# Editing a nanobody against a DUF7674 domain-containing protein

Target, a DUF7674 domain-containing protein: MKQLKTWDNYDRSPNSVENSLIMSDLSEEMAKWVEEGDEIDARRLMDTIERYFHEGDLPLTSIIYTDFLVTIMEAKRETRELIKTMMGSETKKNYFKLFNFYRESDS

Starting nanobody, numbered sequentially along the chain: QVQLVETGGGLVQPGGSLRLSCAASGFRIGLYGLGWARQVPGKGLEWVSYIYALDYAYYQSSVKGRFTISRDNAKSTVYLQMNSLKPEDTAVYYCARLRRRRRRRRNIRGRFYWGQGTQVTVSS

Predicted starting complex, target first:
């Protein structure tokens, strides 16, 4: 929960690499929440991610692509599929865009 | 096993150019953020540039407009083109990638994989 509140006010300063650390940590917490059955926190985070995609902030969306969505894509299959059921429409669009990129990079 | 190997450093006069290369192995570079940090002897590390998936790039304000980060996924290599070099750009330059598996909370150095570094010296 603290990480969600902190991330709601993410730092847009030139040192965006620290935001990557926070986003990567949130993706691991997301996976743990889902695996432990804590759907309340998991759904709240996914709602926040959906809002961020609607806002269209390029630095933030790039960090979410790189450090949140790719990490989820690499999670255990059952965890990943359950997280996908919690995604809003913009998050799903971005996830599948990255999934297609991931498949192409696999050749 | 993740490995990062930097090349391309050297001695150059102010106003000159160098191109650093980071050869990466053990992962697919197009799926990760990769970047460059630098360290002046006796001082801390500072981020210089970082490239994300889908090629968004971050630059420190002191190098923006002079440095360009890019990558070649087929060669598994990230580049830092450094133009209009100044004496204050003198440092050891390290290639870095974020470790995705969180360990116990550690300092910034422990949150990344690092190369061995390449010296850049800008001097008359």
């Amino acid at each position: 929960m603290k990480q969600l509140k902190t991330w709601d006010n993410y730092d847009r300063s030139p040192n965006s690499v620290e935001n990557s650390l926070i986003m990567s940590d949130l993706s691991e917490e997301m996976a743990k929440w889902v695996e432990e059955g804590d759907e309340i926190d998991a759904r709240r985070l996914m709602d926040t991610i959906e809002r961020y995609f609607h806002e269209g902030d390029l630095p933030l969306t790039s960090i979410i692509y790189t450090d949140f969505l790719v990490t989820i894509m690499e999670a255990k299959r059952e965890t990943r599929e359950l997280i996908k059921t919690m995604m809003g429409s913009e998050t799903k669009k971005n996830y599948f865009k990255l999934f297609n990129f991931y498949r192409e990079s696999d050749s | 096993q993740v490995q990062l190997v930097e090349t391309g450093g050297g001695l150059v006069q102010p106003g000159g150019s160098l191109r650093l290369s980071c050869a990466a192995s053990g992962f697919r570079i197009g799926l990760y953020g990769l970047g460059w940090a630098r360290q002046v002897p006796g001082k801390g590390l500072e981020w210089v540039s970082y490239i994300y998936a889908l090629d968004y790039a971050y630059y420190q304000s002191s190098v923006k407009g002079r440095f360009t980060i890019s990558r070649d996924n087929a060669k598994s290599t990230v580049y830092l083109q450094m133009n209009s070099l100044k004496p204050e750009d003198t440092a050891v330059y390290y290639c870095a990638r974020l470790r995705r598996r969180r360990r116990r909370r550690r300092n910034i150095r422990g949150r990344f994989y690092w190369g061995q570094g390449t010296q850049v010296t800008v001097s008359s």

Every structure and outcome here was computed, and none was measured in an assay.

## Round 1: Y58W/R100K

In the predictions, the Y58W/R100K variant looked like neither a better nor a worse binder than the starting design. In the binder's CDR2 loop, Y58 had rested against target N15; tryptophan also reached P14 and S16 and hydrogen-bonded to the P14 backbone. In CDR3, R100 had touched target V70, hydrogen-bonded to the T66 backbone and formed a salt bridge with E74. Lysine kept the positive charge but only grazed target E28 and E74. The edits may have offset each other, or each may have mattered little. Neither was kept.

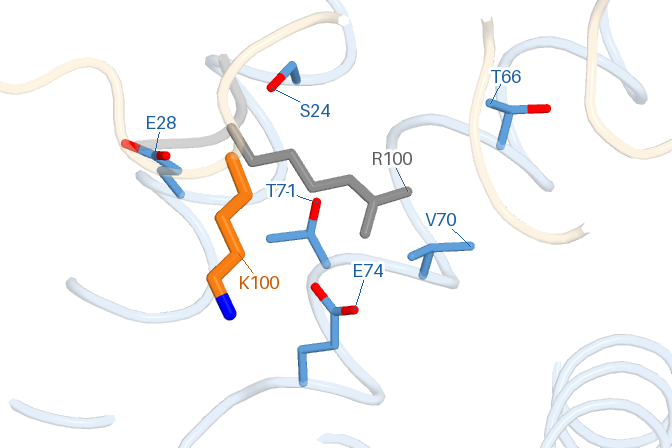
Binder edit R100K, with the old side chain gray, the new one orange and target residues, including E28, T66, V70 and E74, blue. Dashes in these pictures mark polar contacts in a single prediction; a bond that most other predictions lack is treated as absent in the text.

## Round 2: L54F/Y58W

Carrying L54F/Y58W, the binder was predicted to attach to the target more firmly. L54 in CDR2 had contacted only target Y65, whereas phenylalanine also reached target K97, L98 and F101. A broad ring plausibly suited this patch of aromatic and aliphatic side chains. Binder W58 again hydrogen-bonded to the target's P14 backbone, and this round alone could not divide the credit. The variant became the best design so far.

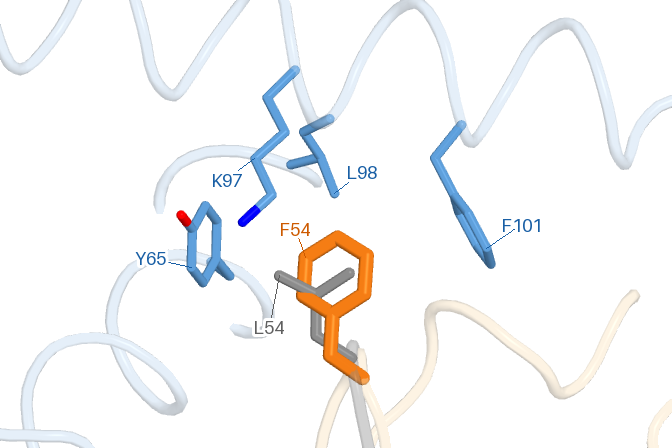
Binder edit L54F beside target Y65, K97, L98 and F101.

## Round 3: R28Q/R100N

Our calculations indicated that R28Q/R100N disfavored complex formation. R28 in CDR1 had formed a salt bridge with target D106 and a hydrogen bond to the S105 backbone; glutamine offered only a hydrogen bond to D106. Binder N100 lost arginine's contacts with target T66, V70 and T71 and scarcely reached E74. Both edits removed a positive charge beside an acidic residue, a likely cost, and both were dropped.

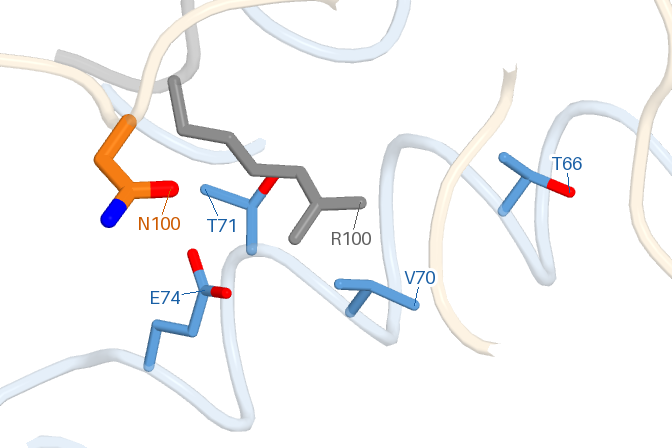
Binder edit R100N near target T66, V70, T71 and E74.

## Round 4: L31D/Y56D

The L31D/Y56D variant was predicted to lose a great deal of affinity. L31 in CDR1 had lain against target V70, F101 and Y102, and Y56 in CDR2 against target L58, P59 and S62. The variant could not be placed reliably, so its contacts were unknown. Burying a carboxylate against largely nonpolar surface is costly, which may explain the result. The round 2 design stayed.

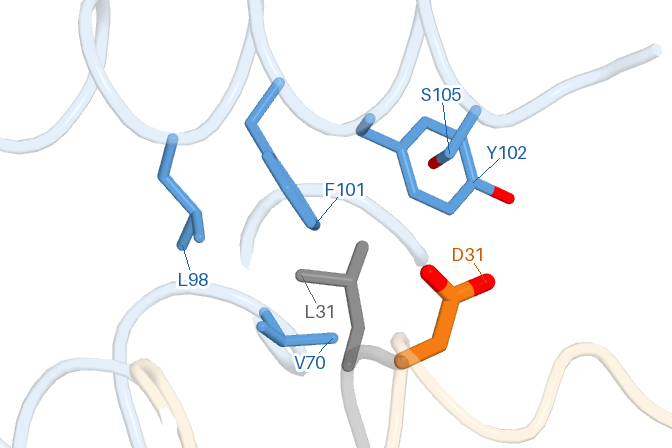
Binder edit L31D, laid onto the earlier design's pose, with target V70, F101 and Y102.

## Round 5: Y56D/F112R

The Y56D/F112R change seemed to hurt predicted binding severely. Binder Y56 had covered target L58, P59 and S62, while F112 in CDR3 had covered target V17 and L21. Again no dependable pose emerged, and the edits were discarded. Y56D was common to this round and the previous one, making it a suspect, but each partner edit also put a charge on a hydrophobic contact.

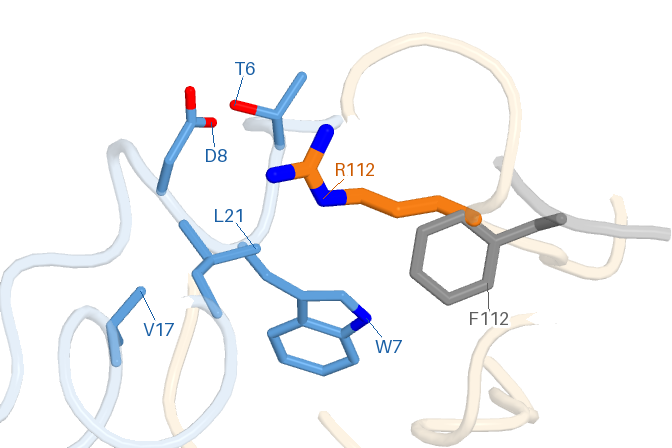
Binder edit F112R with target W7, V17 and L21.

## Round 6: G30L/I108Y

As modelled, the G30L/I108Y variant looked like a better binder than the best design so far. G30 in CDR1 had hardly reached target F101; leucine settled against F101, Y102 and S105, and its backbone hydrogen-bonded to Y102. In CDR3, Y108 kept isoleucine's contact with target L21 and added a hydrogen bond to E18.

Either larger side chain could have helped by covering more surface, although binder Y32 lost a hydrogen bond to target E74. Both edits were carried forward.

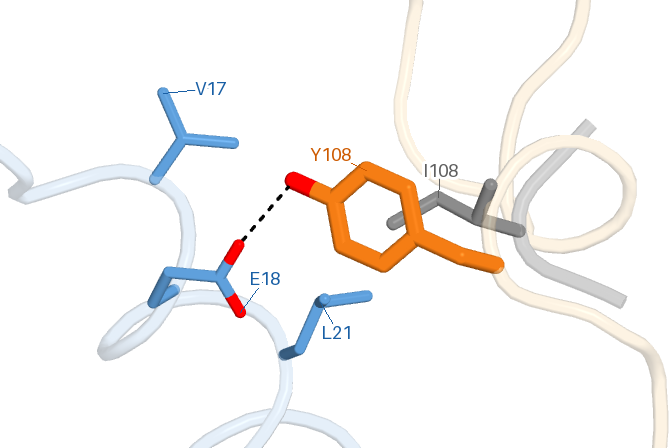
Binder edit I108Y beside target V17, E18 and L21.

## Round 7: F54L/W58Y

With the two reversions F54L/W58Y, the binder was expected to attach less firmly. Binder L54 still touched target Y65 and F101 but no longer reached K97 or L98. Binder Y58 kept target P14 and lost N15 and S16. The smaller residues covered less of the target, a plausible reason for the decline, so F54 and W58 remained.

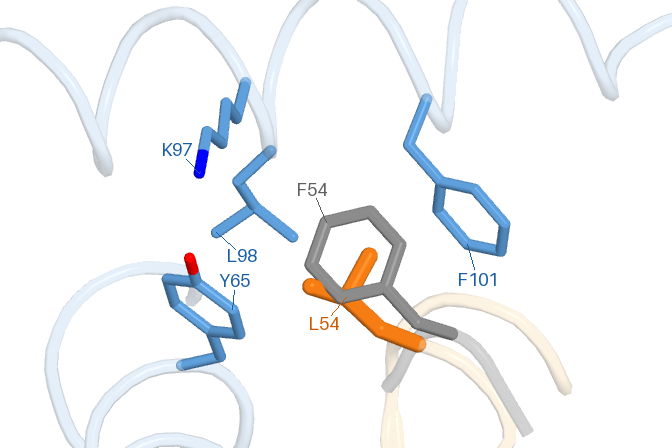
Binder edit F54L with target Y65, K97, L98 and F101.

## Round 8: W58V/Y108I

The calculations indicated that W58V/Y108I made complex formation less favorable. Of tryptophan's contacts with target P14, N15 and S16, valine retained only N15. Binder I108 lay against target L4 and W7, where tyrosine had met E18 and L21. Binder Y52 also exchanged its hydrogen bonds to target S16 for one to the N15 backbone, so the cost may have spread beyond the edited positions. Neither edit was kept.

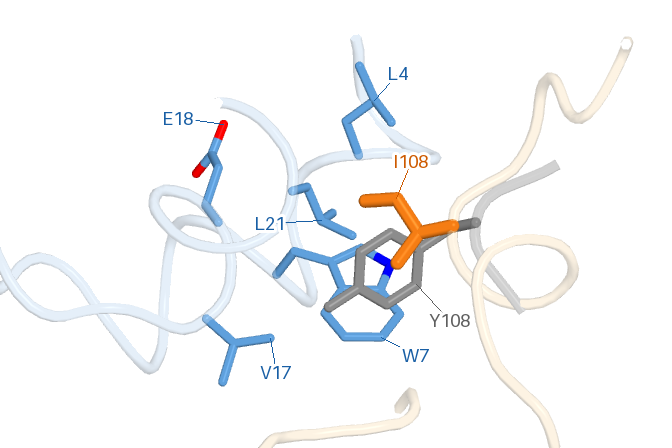
Binder edit Y108I among target L4, W7, E18 and L21.

## Round 9: Y56W/R100Y

The Y56W/R100Y variant was expected to lose affinity. Binder W56 met the same target residues as tyrosine had: L58, P59 and S62. Binder Y100 gave up target V70, T71 and the E74 salt bridge, instead touching S24 and hydrogen-bonding to D67 and the T66 backbone. The new bonds may not have repaid the lost charge, though a cost from tryptophan could not be excluded. The pair was dropped.

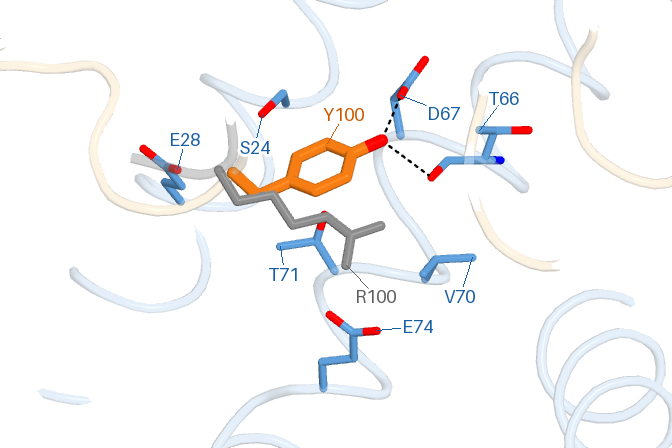
Binder edit R100Y near target S24, T66, D67 and E74.

## Round 10: A53S

The A53S change seemed to hurt computed binding. A53 in CDR2 had hydrogen-bonded through its backbone to target T66, and serine kept that bond while adding another through its hydroxyl. The contacts therefore did not explain the loss. One possibility is that the hydroxyl paid more to leave water than its new bond returned. Alanine stayed.

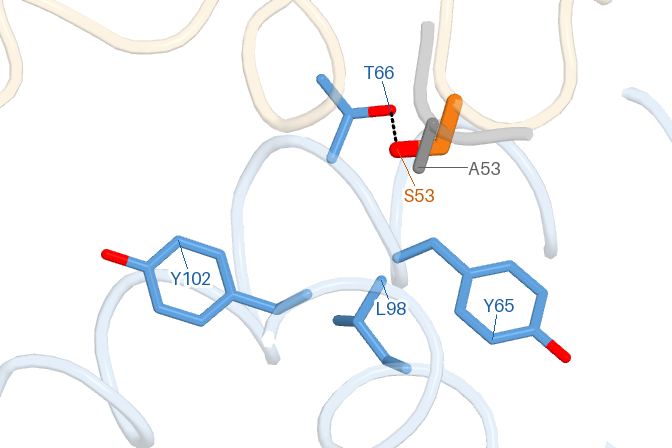
Binder edit A53S beside target Y65, T66, L98 and Y102.

## Round 11: L31V/A53Y

In the predictions, L31V/A53Y looked like a worse binder than the best design so far. Binder V31 kept leucine's contact with target Y102 and added V70. Binder Y53 reached beyond target T66 to S62, Y65, L98 and F101, but its neighbour F54 lost target K97, L98 and F101. The two rings appeared to compete for one patch, although the share owed to L31V was unknown. Both edits were discarded.

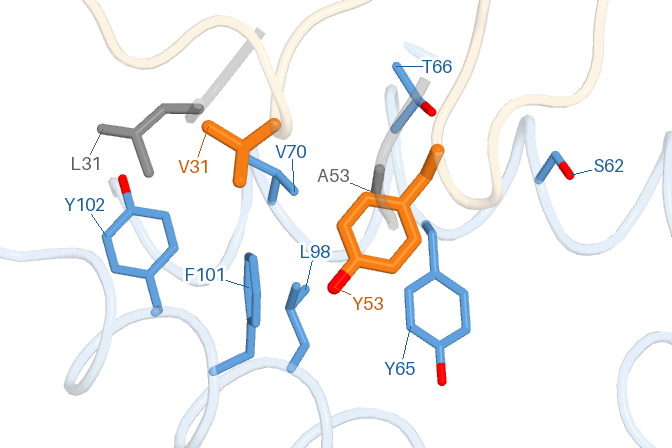
Binder edits A53Y and L31V with target Y65, T66, V70, L98, F101 and Y102.

## Round 12: A53V

Carrying A53V, the binder was predicted to hold the target more firmly. Valine preserved the backbone hydrogen bond to target T66 and also nestled against that residue, while binder L31 gained contact with target M73. Read alongside serine and tyrosine, this suggested room for a modest nonpolar side chain that left binder F54 in place. The variant became the best design so far.

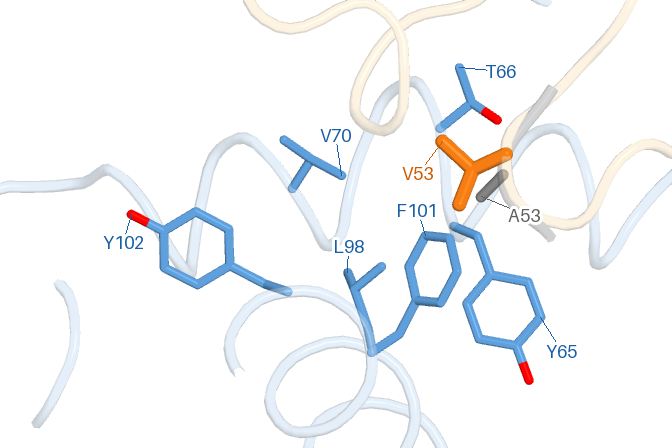
Binder edit A53V among target Y65, T66, V70 and F101.

## Round 13: R100T

Our calculations indicated that R100T disfavored complex formation. Arginine had touched target V70 and paired with E74, whereas the short, neutral threonine only brushed E28 and E74. Binder R102 also lost its packing against target D25 and its backbone hydrogen bond to E28. This single edit supported a preference for a long, positive side chain, consistent with the apparent tolerance of lysine in round 1. R100 was retained.

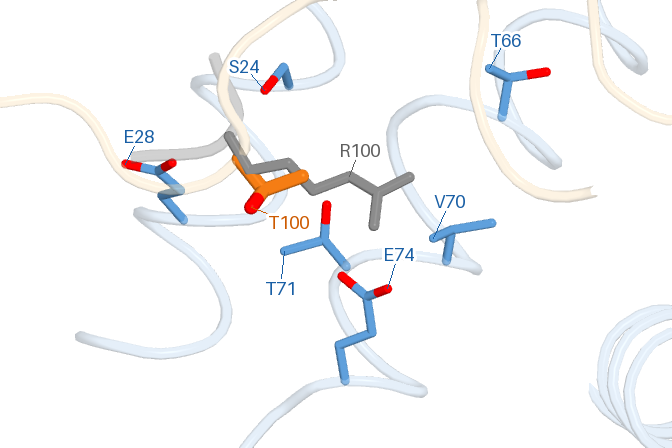
Binder edit R100T near target E28, V70 and E74.

## Round 14: G33S/R111G

The G33S/R111G variant was predicted to lose affinity sharply. G33 in CDR1 had only skimmed target T66, and serine gained a hydrogen bond to D67. R111 in CDR3 had lain on target L21 and formed a salt bridge with D25; glycine left just a faint contact with L21. Losing that arginine, and perhaps loosening the loop, was a plausible cause, but serine may have contributed. Neither edit was kept.

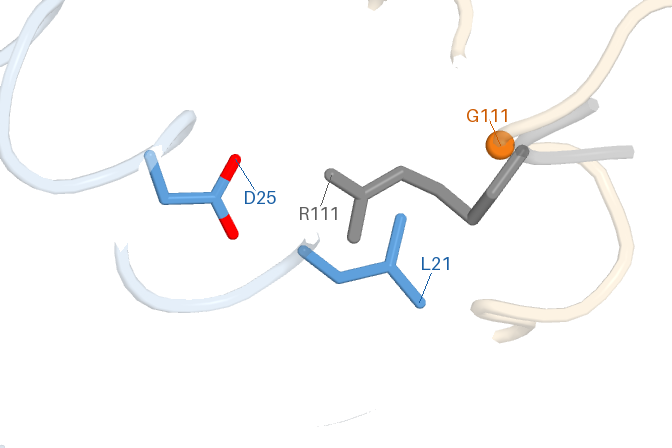
Binder edit R111G beside target L21 and D25.

## Round 15: W58Y

The W58Y change seemed to do essentially nothing to predicted binding. Tyrosine covered target P14 and S16, as tryptophan had, and touched N15 too. Either ring apparently served here, which pointed toward position 54 as the source of the differences in rounds 2 and 7. The best design so far kept W58.

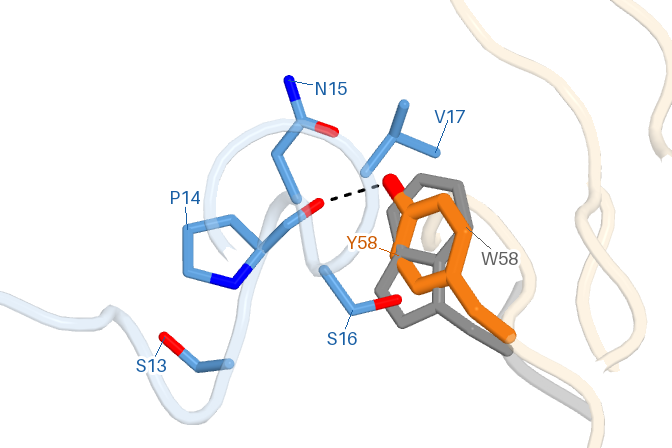
Binder edit W58Y with target P14, N15 and S16.

## Round 16: F54L

As modelled, the F54L variant looked like a worse binder than the best design so far. Leucine still met target Y65, L98 and F101 but lost K97, and binder L31 lost target M73. Made alone, this reversion showed that phenylalanine itself mattered to the prediction, probably because its ring filled the patch more completely. F54 stayed.

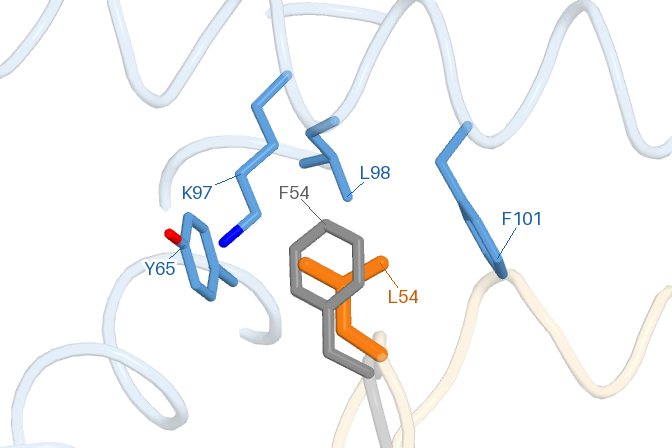
Binder edit F54L beside target Y65, K97, L98 and F101.

## Round 17: V53S/L98I

With V53S/L98I, the binder was expected to attach far less firmly. Serine kept valine's contacts with target T66 and added a hydrogen bond. The binder's own L98, in CDR3, had touched target L21, and isoleucine touched S20 as well. The losses lay elsewhere: binder Y52 no longer hydrogen-bonded to target S16, and binder L31 left target M73. Serine had been unfavorable in round 10, but this larger drop could not be assigned to one edit. Both were dropped.

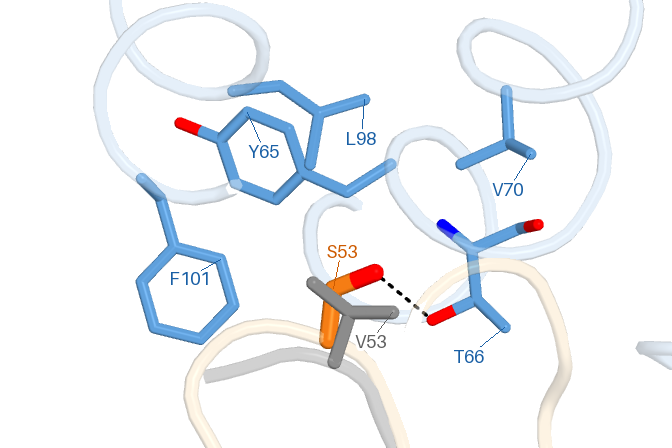
Binder edit V53S among target Y65, T66, V70 and F101.

## Round 18: R28F/R99Y

The calculations indicated that R28F/R99Y strongly disfavored complex formation. Binder R28 had rested on target Y102 and paired with D106, while R99 in CDR3 had made only glancing contact with target S24. The variant's placement was too uncertain to interpret. Removing two positive charges near an acidic surface may have been responsible, as may the bulk of the new rings. The edits were discarded.

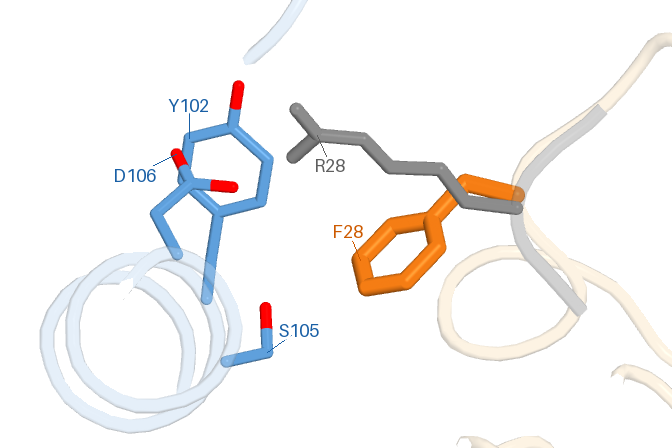
Binder edit R28F, laid onto the earlier design's pose, with target Y102, S105 and D106.

## The final design: G30L/A53V/L54F/Y58W/I108Y

The round 12 design was the best overall. It was predicted to bind far better than the starting nanobody, and its interface was modelled with confidence.

Final sequence: QVQLVETGGGLVQPGGSLRLSCAASGFRILLYGLGWARQVPGKGLEWVSYIYVFDYAWYQSSVKGRFTISRDNAKSTVYLQMNSLKPEDTAVYYCARLRRRRRRRRNYRGRFYWGQGTQVTVSS

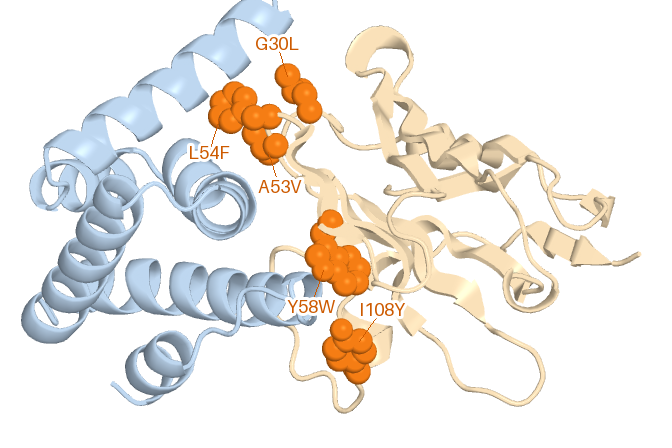
The final complex, with the target pale blue, the binder pale orange and the side chains that differ from the start as orange spheres.

## What this target wants from a binder

The predictions favored nonpolar coverage of the target surface around Y65, T66, V70, L98, F101 and Y102. The clearest evidence, from single edits, was for phenylalanine at binder position 54 and a compact valine at 53, with binder L30 and L31 extending the coverage. Binder W47, Y50, L98, Y108 and F112 covered a second patch at target V17 and L21. L30 and Y108 were favored as a pair, and their separate contributions remained unknown.

In CDR2, Y52 hydrogen-bonded to target S16 and S20, Y56 lay on target L58, P59 and S62, and position 58 accepted tyrosine or tryptophan. The predictions also favored long, positive side chains facing the target's acidic residues: binder R28 at D106, R100 at E74, R102 at D25 and E28, and R111 at D25. Of these, only R100 was edited alone.

The predictions argued against serine at binder position 53, leucine at 54 and threonine at 100. Less directly, paired edits warned against charges at 31, 56 and 112, a bulky ring at 53, and removing R28 or R111. Variants that added a hydrogen bond often still fared worse, while those that improved added well-fitting nonpolar surface and kept the positive charges.